Designing a nanobody against a cupredoxin domain

The target is a cupredoxin domain-containing protein from Actinomycetes: MTSAQAGGAGSASVSSTTITIADFAYGTPVTVVPGGTVTVINNDDVPHTVTSDGPGVFDVNIGPGDTVTFAAPTESGSYDFHCSYHPNMHGSLVVQGQ

The starting binder is a nanobody of 120 residues: QVQLQESGGGSVQAGGSLRLSCVASGSISDIAMMDWYRQAPGKQRELVAGITRRGSAIYGDFVKGRFTISRDNAKNTVYLQMDSLKPEDTAVYYCAALHWSRYSSDKVYWGHGTQVTVSS

Predicted complex (target, then binder):
Amino acid sequence: MTSAQAGGAGSASVSSTTITIADFAYGTPVTVVPGGTVTVINNDDVPHTVTSDGPGVFDVNIGPGDTVTFAAPTESGSYDFHCSYHPNMHGSLVVQGQ
Amino acid sequence: QVQLQESGGGSVQAGGSLRLSCVASGSISDIAMMDWYRQAPGKQRELVAGITRRGSAIYGDFVKGRFTISRDNAKNTVYLQMDSLKPEDTAVYYCAALHWSRYSSDKVYWGHGTQVTVSS
Repeated sequence: MTSAQAGGAGSASVSSTTITIADFAYGTPVTVVPGGTVTVINNDDVPHTVTSDGPGVFDVNIGPGDTVTFAAPTESGSYDFHCSYHPNMHGSLVVQGQ
Repeated sequence: QVQLQESGGGSVQAGGSLRLSCVASGSISDIAMMDWYRQAPGKQRELVAGITRRGSAIYGDFVKGRFTISRDNAKNTVYLQMDSLKPEDTAVYYCAALHWSRYSSDKVYWGHGTQVTVSS
């Protein structure tokens, strides 16, 4: 049973957003504040990347079993990304805040 | 350094089957994944199938269950069983290996390719 929360208590989750990679998939889109820290956990036994579809926005390599972080874009919007090694892997990062 | 040698290409009638092989040698302990790509004249190279060291497989959308990738780790060999072949499958098929380690740059190694020709 969930408790009601006071108005300011529920906002901390946007600072610790995590993309979890498993079975050659990124999962559902995550939401992060502009410039917020994105954590990427690679649970597969092969390397993956989180590479923005738009050129030069982000490109992060994550080894098998590794965890890395990167800074989200500073402009709000939806940022599609892919894996440079595995063309059928697609995901989205939603940047929004105030 | 990784060397890849493809074999098994050739000519076949539509509806037929071929089995491609790719033998890896050299610094093979750091191969994370092995793939088959193909390239037809005037087209970009496209992923056909890939397989991890543990045997998890992925396939290009056009495969639609007609091809099966497998591996024999004792022989450092990856196979592509190609069934129900169509003239559209005519291409050069390339073996590729993703070499990755925590202590060196990643690199993709390519074989020289093997021709597959499917006649109607």

The site is made mostly of loops. On the target it includes the aromatic ring of F24, an acidic and then nonpolar stretch from D44 to P47, the segment from N61 to D66, and a loop bearing Y85 and H86. Residues are numbered sequentially along each chain, without an antibody numbering scheme. Every structure and binding outcome here is computed rather than measured.

At the start, binder M33 in CDR1 and I58 in CDR2 lie against target F24 and H86, binder T52 meets target F24 and V46, and binder R54 pairs with target D45. In CDR3, L98, W100, R102 and D106 reach the surface around target P47, P64, D66 and Y85. Each mutant is made from, and compared with, the best design so far, which we call the parent.

With A32S and W100Y, the modelled complex seems far more loosely bound. In the parent, binder A32 grazes target V46 and P47, while binder W100 covers target P47, G63 and P64. The mutant cannot be placed reliably, so its contacts are unknown. A smaller ring and an added hydroxyl near a nonpolar patch could each matter, but we cannot separate them.

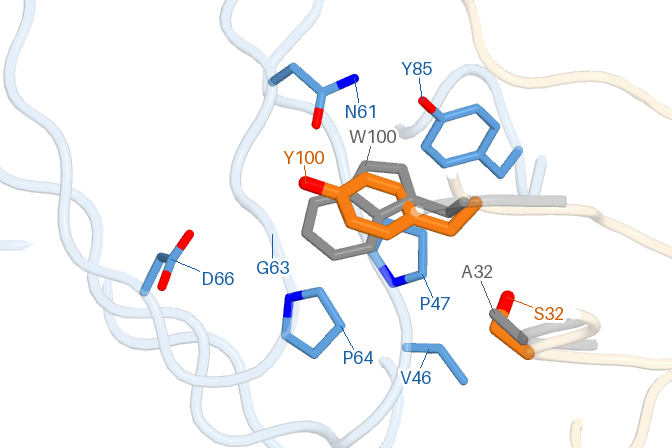
W100Y and A32S near target V46, P47, G63 and P64, with old side chains in gray, new ones in orange and target residues in blue. The close-ups each come from a single predicted structure, whose polar contacts are dashed; the description keeps to bonds found in a majority of the models.

Relative to the parent, I58Q with D106M makes the predicted interaction weaker. Glutamine brings a polar amide to where isoleucine rests on target F24 and H86, and methionine cannot replace the aspartate's hydrogen bond to target Y85. Either may be costly, though no dependable model of the complex shows it.

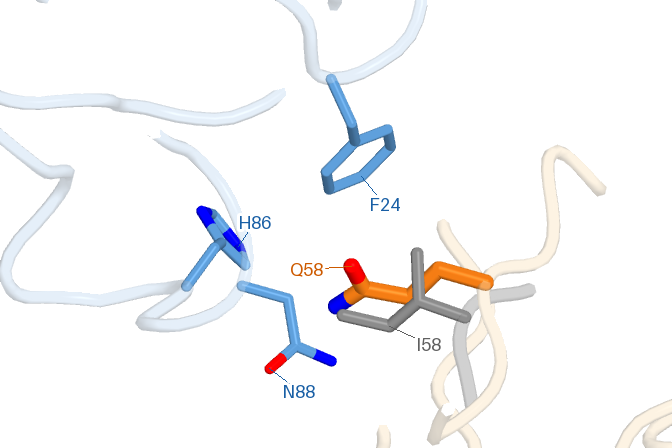
I58Q beside target F24, H86 and N88.

A32V with T52I is expected to weaken binding. Both mutations add bulk near target V46, where the parent's alanine makes light contact and its threonine already fits against the surface. The mutant's position is uncertain, so crowding is only a possible explanation.

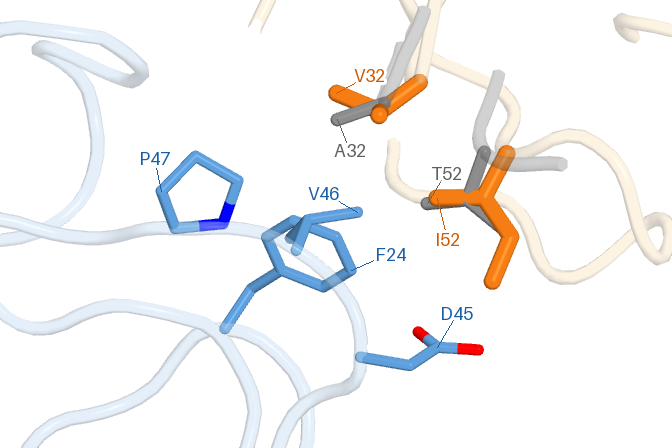
T52I and A32V with target F24, D45, V46 and P47.

For T52D, R102I and D106S together, the prediction is a large setback. Isoleucine cannot form the arginine's salt bridge to target D66 or its hydrogen bond to the backbone of target P64. Serine shortens the side chain that reaches target Y85, and aspartate puts a charge by target F24 and V46. No trustworthy arrangement emerges to tell us which matters most.

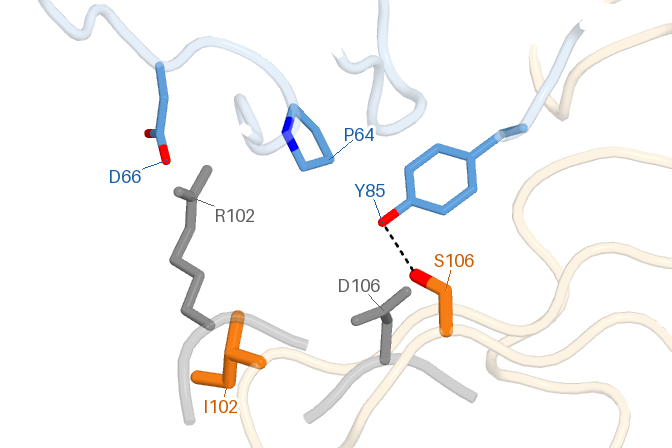
D106S and R102I with target P64, D66 and Y85.

With M33A, the binder is predicted to hold the target more tightly, and this mutant becomes the parent. Methionine lies against target F24 and H86, whereas alanine meets target V46. Binder A32 now settles on target P47, binder D35 hydrogen bonds to target H86, and binder Y37 to the backbone of target Y85, although binder R102 loses its links to target P64 and D66. Trimming a long side chain seems to let the surfaces seat differently, so a residue that makes contacts can still be in the way.

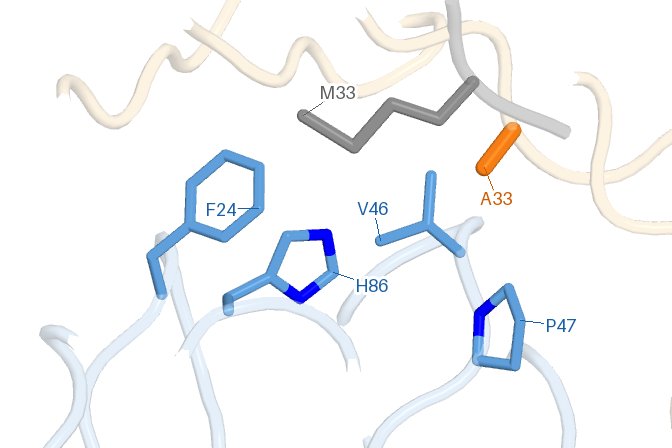
M33A among target F24, V46, P47 and H86.

With I51L, S56D and L98F, the computed complex seems much more loosely bound, and its geometry is unresolved. In the parent, binder S56 hydrogen bonds to target D23, so an aspartate there might be repelled. Phenylalanine also needs more room than leucine against target P47 and Y85, while binder I51 has little contact to lose.

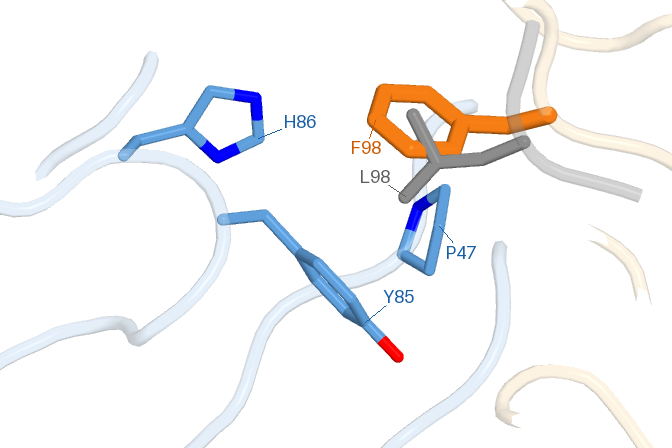
L98F beside target P47, Y85 and H86.

Compared with the parent, L98Q makes the modelled interaction weaker. Glutamine still lies against target P47 and Y85, but binder A32 loses its contact with target P47. This long polar side chain may fit the space less well and disturb the neighboring packing.

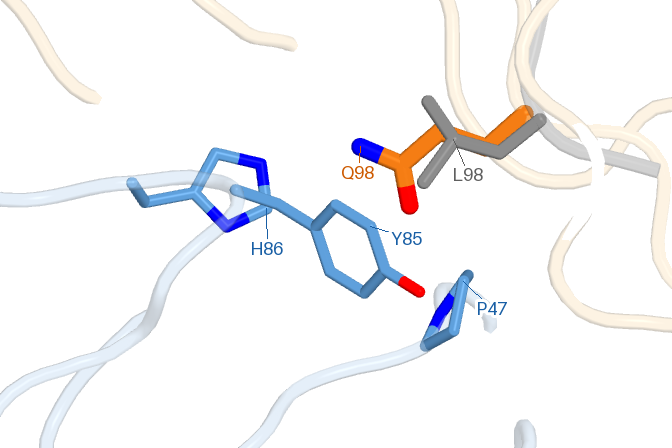
L98Q beside target P47, Y85 and H86.

T52Y, L98Y and W100F together are expected to weaken binding greatly. Large rings replace the threonine nestled against target F24, D44 and V46 and the leucine against target P47 and Y85. A smaller ring replaces the tryptophan spanning target P47 and N61 to P64. Overfilling the first two sites is plausible, but the mutant has no reliable placement.

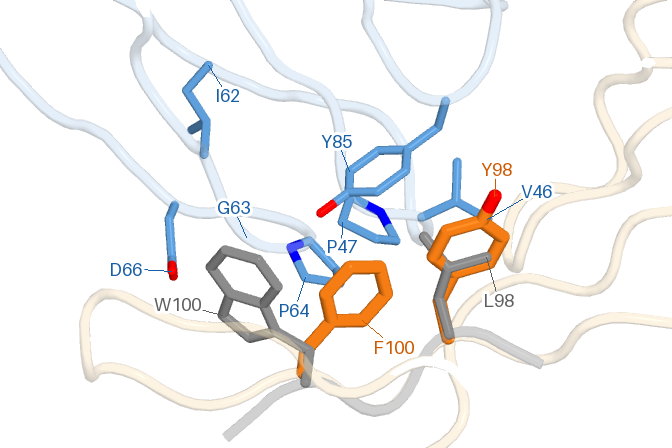
W100F and L98Y, laid onto the parent's pose, near target P47, G63, P64 and Y85.

For A57W, the computed outcome is a setback. Alanine only brushes target F24, and tryptophan does no more despite its size. The contacts do not explain the loss.

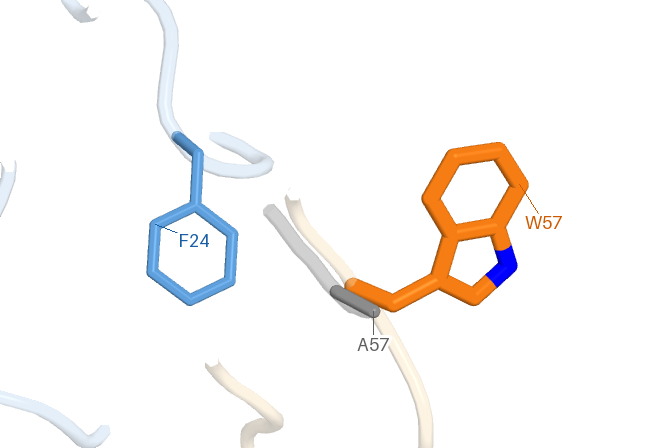
A57W near target F24.

With I51F, the binder is predicted to hold the target far less tightly. The isoleucine hardly reaches target F24 and V46, yet replacing it leaves no convincing complex. This position usually points into a nanobody's core, so a larger ring may distort the base of CDR2.

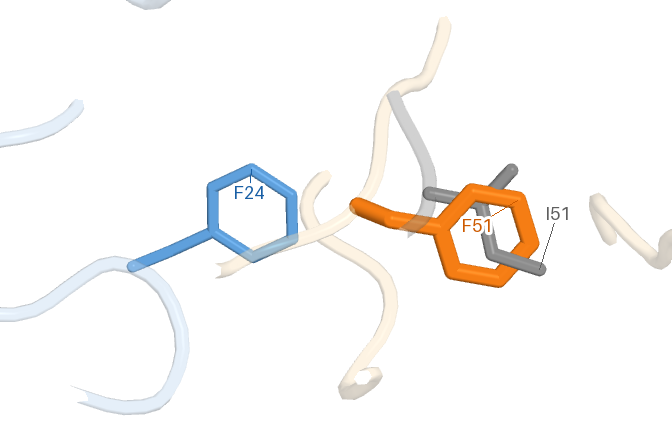
I51F, laid onto the parent's pose, near target F24.

With G50R, I51L and S56R, the modelled complex seems far more loosely bound, with no clear orientation. Arginine might look suited to target D23, but it replaces a serine that already hydrogen bonds there. Binder G50 sits just within reach of target F24 and may have no room for a long side chain.

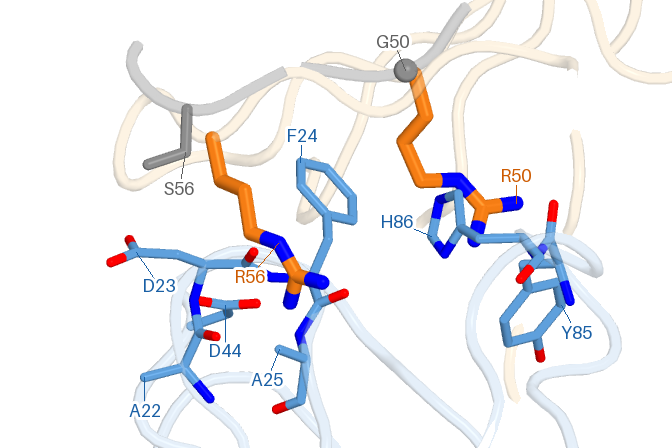
S56R and G50R, laid onto the parent's pose, near target D23, F24, D44 and H86.

Relative to the parent, G50M, T52K and L98I make the predicted interaction much weaker. Long side chains replace two small ones near target F24, and the branching changes at the contact with target P47 and Y85. The new contacts cannot be read with confidence, but the result again fits limited space around CDR2.

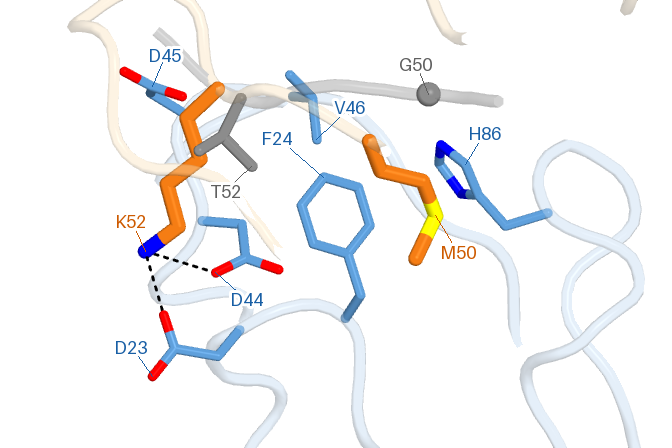
T52K and G50M with target F24, D44, V46 and H86.

R53H, R54T and I58Q together are expected to weaken binding. In the parent, both arginines hydrogen bond through their backbones to target D45, and binder R54 adds a salt bridge to it and a hydrogen bond to the backbone of target N43. Their replacements scarcely meet target D45. Glutamine keeps target F24 but loses H86 and N88, while binder S56 slips off target F24 and binder D106 loses its hydrogen bond to target Y85. A looser grip by CDR2 is the likely cause.

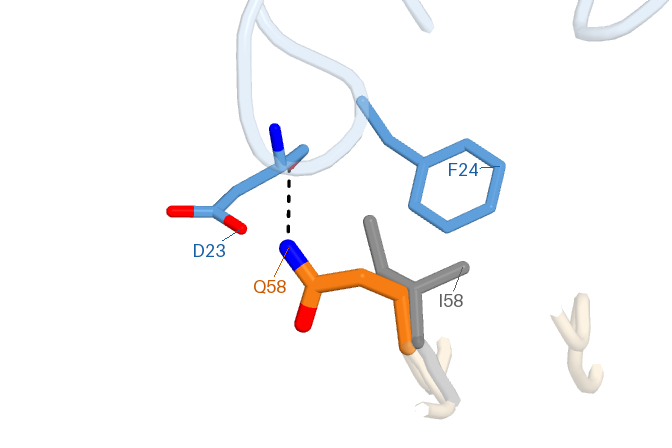
I58Q near target D23 and F24, with the parent laid onto the mutant's pose.

For A33G with D106P, the prediction is an improvement, and both mutations pass into the new parent. Glycine retains only a light touch on target V46, where alanine rests more fully. Proline trades the aspartate's hydrogen bond to target Y85 for packing against that residue. Proline often sits well on aromatic rings and may also stiffen CDR3, but neither mutation is tested alone.

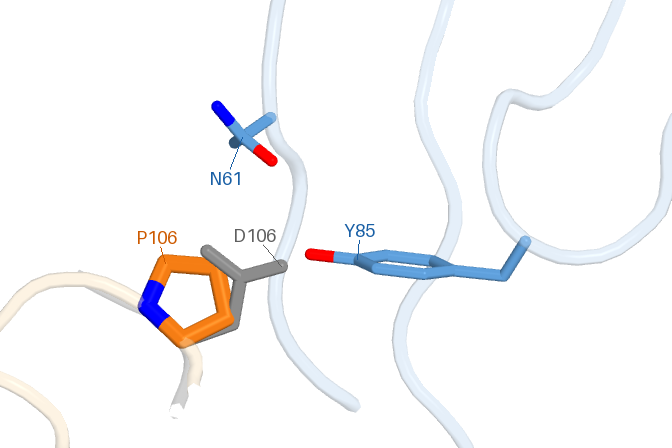
D106P beside target N61 and Y85.

With L98M and W100F, the modelled binder appears to hold the target less tightly. Methionine keeps the leucine's contacts with target P47 and Y85 and adds H86. Phenylalanine covers most of the tryptophan's patch but no longer reaches target N61. Lost coverage or the greater flexibility of methionine could outweigh the added contact.

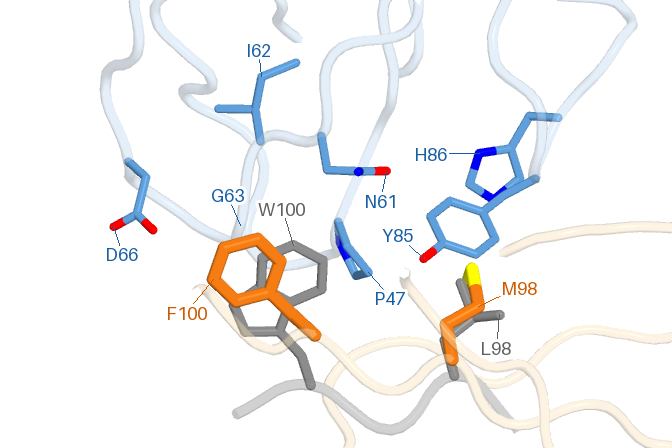
W100F and L98M with target P47, N61, G63, Y85 and H86.

With W100Y alone, the computed complex seems more loosely bound. Tyrosine stays on target P47, G63 and P64 and hydrogen bonds to target D66, and binder R102 regains its salt bridge to that aspartate. However, the ring leaves target N61 and I62. The new polar bonds, which must compete with water, apparently do not repay the lost packing.

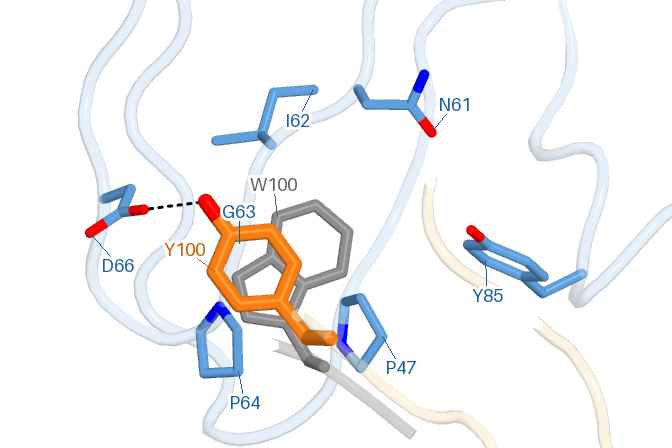
W100Y with target P47, N61, I62, G63, P64 and D66.

Relative to the parent, R53Y, L98N and W100Y make the predicted interaction stronger, and all three are kept. Binder Y53 preserves the arginine's backbone hydrogen bond and packing with target D45 and extends onto V46. Binder N98 stays on target Y85 but gives up P47. This time binder Y100 retains target P47, N61, I62 and G63, leaves P64, and hydrogen bonds to the backbone of G63. Elsewhere, binder L47 gains target N88 and the backbone of binder H99 bonds to target Y85, while binder I58 loses target H86.

The same tyrosine that is unfavorable alone thus sits differently in this company. Perhaps the compact asparagine lets the ring settle, or perhaps binder Y53 supplies the gain. The combination does not tell us which.

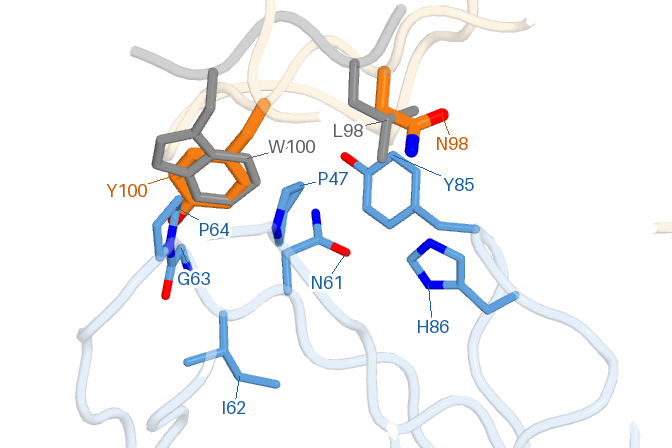
W100Y and L98N with target P47, N61, I62, G63 and Y85.

This mutant is the best design overall and is predicted to bind far better than the starting nanobody, with a confidently modelled interface. It carries M33G, R53Y, L98N, W100Y and D106P.

Its sequence is: QVQLQESGGGSVQAGGSLRLSCVASGSISDIAGMDWYRQAPGKQRELVAGITYRGSAIYGDFVKGRFTISRDNAKNTVYLQMDSLKPEDTAVYYCAANHYSRYSSPKVYWGHGTQVTVSS

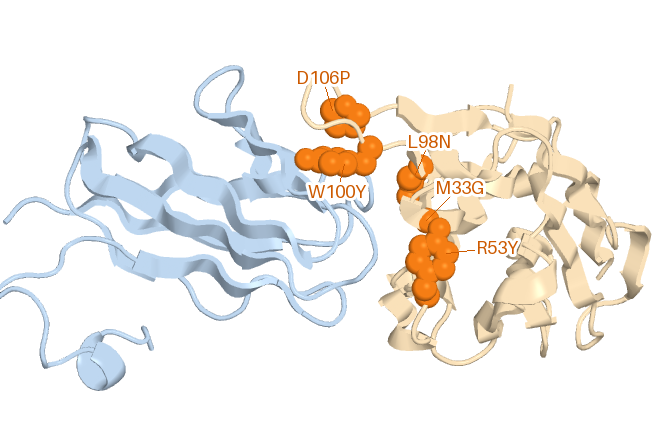
The whole final complex, with the target in pale blue, the binder in pale orange and the side chains that differ from the start as orange spheres.

Against this target, the predictions favor a CDR2 that fits closely around target F24 and V46 and complements the nearby acids. That means compact T52, a small hydrogen bonding S56 for target D23, nonpolar I58, and positive R54, which ends up paired with target D23 and D44. The backbones of binder residues 53 and 54 hold target D45, and tyrosine suits position 53. In CDR1, a very small residue at 33 is favored, apparently letting binder D35 and Y37 reach target H86 and Y85.

In CDR3, the predictions favor an aromatic ring at 100 that spans target P47 and N61 to G63, either tryptophan alongside binder L98 or tyrosine alongside binder N98 and Y53. Proline at 106, introduced with glycine at 33, provides packing on target Y85. The salt bridge from binder R102 to target D66 is present in the final model, but predicted binding can improve without it.

The changes to avoid are large rings at binder positions 51 and 57, glutamine at 98, and a smaller ring at 100 that loses target N61. On the less certain evidence of combined mutations, the predictions also disfavor bulky or charged residues at 50, 52 and 56, aromatic rings at 98, and glutamine at 58.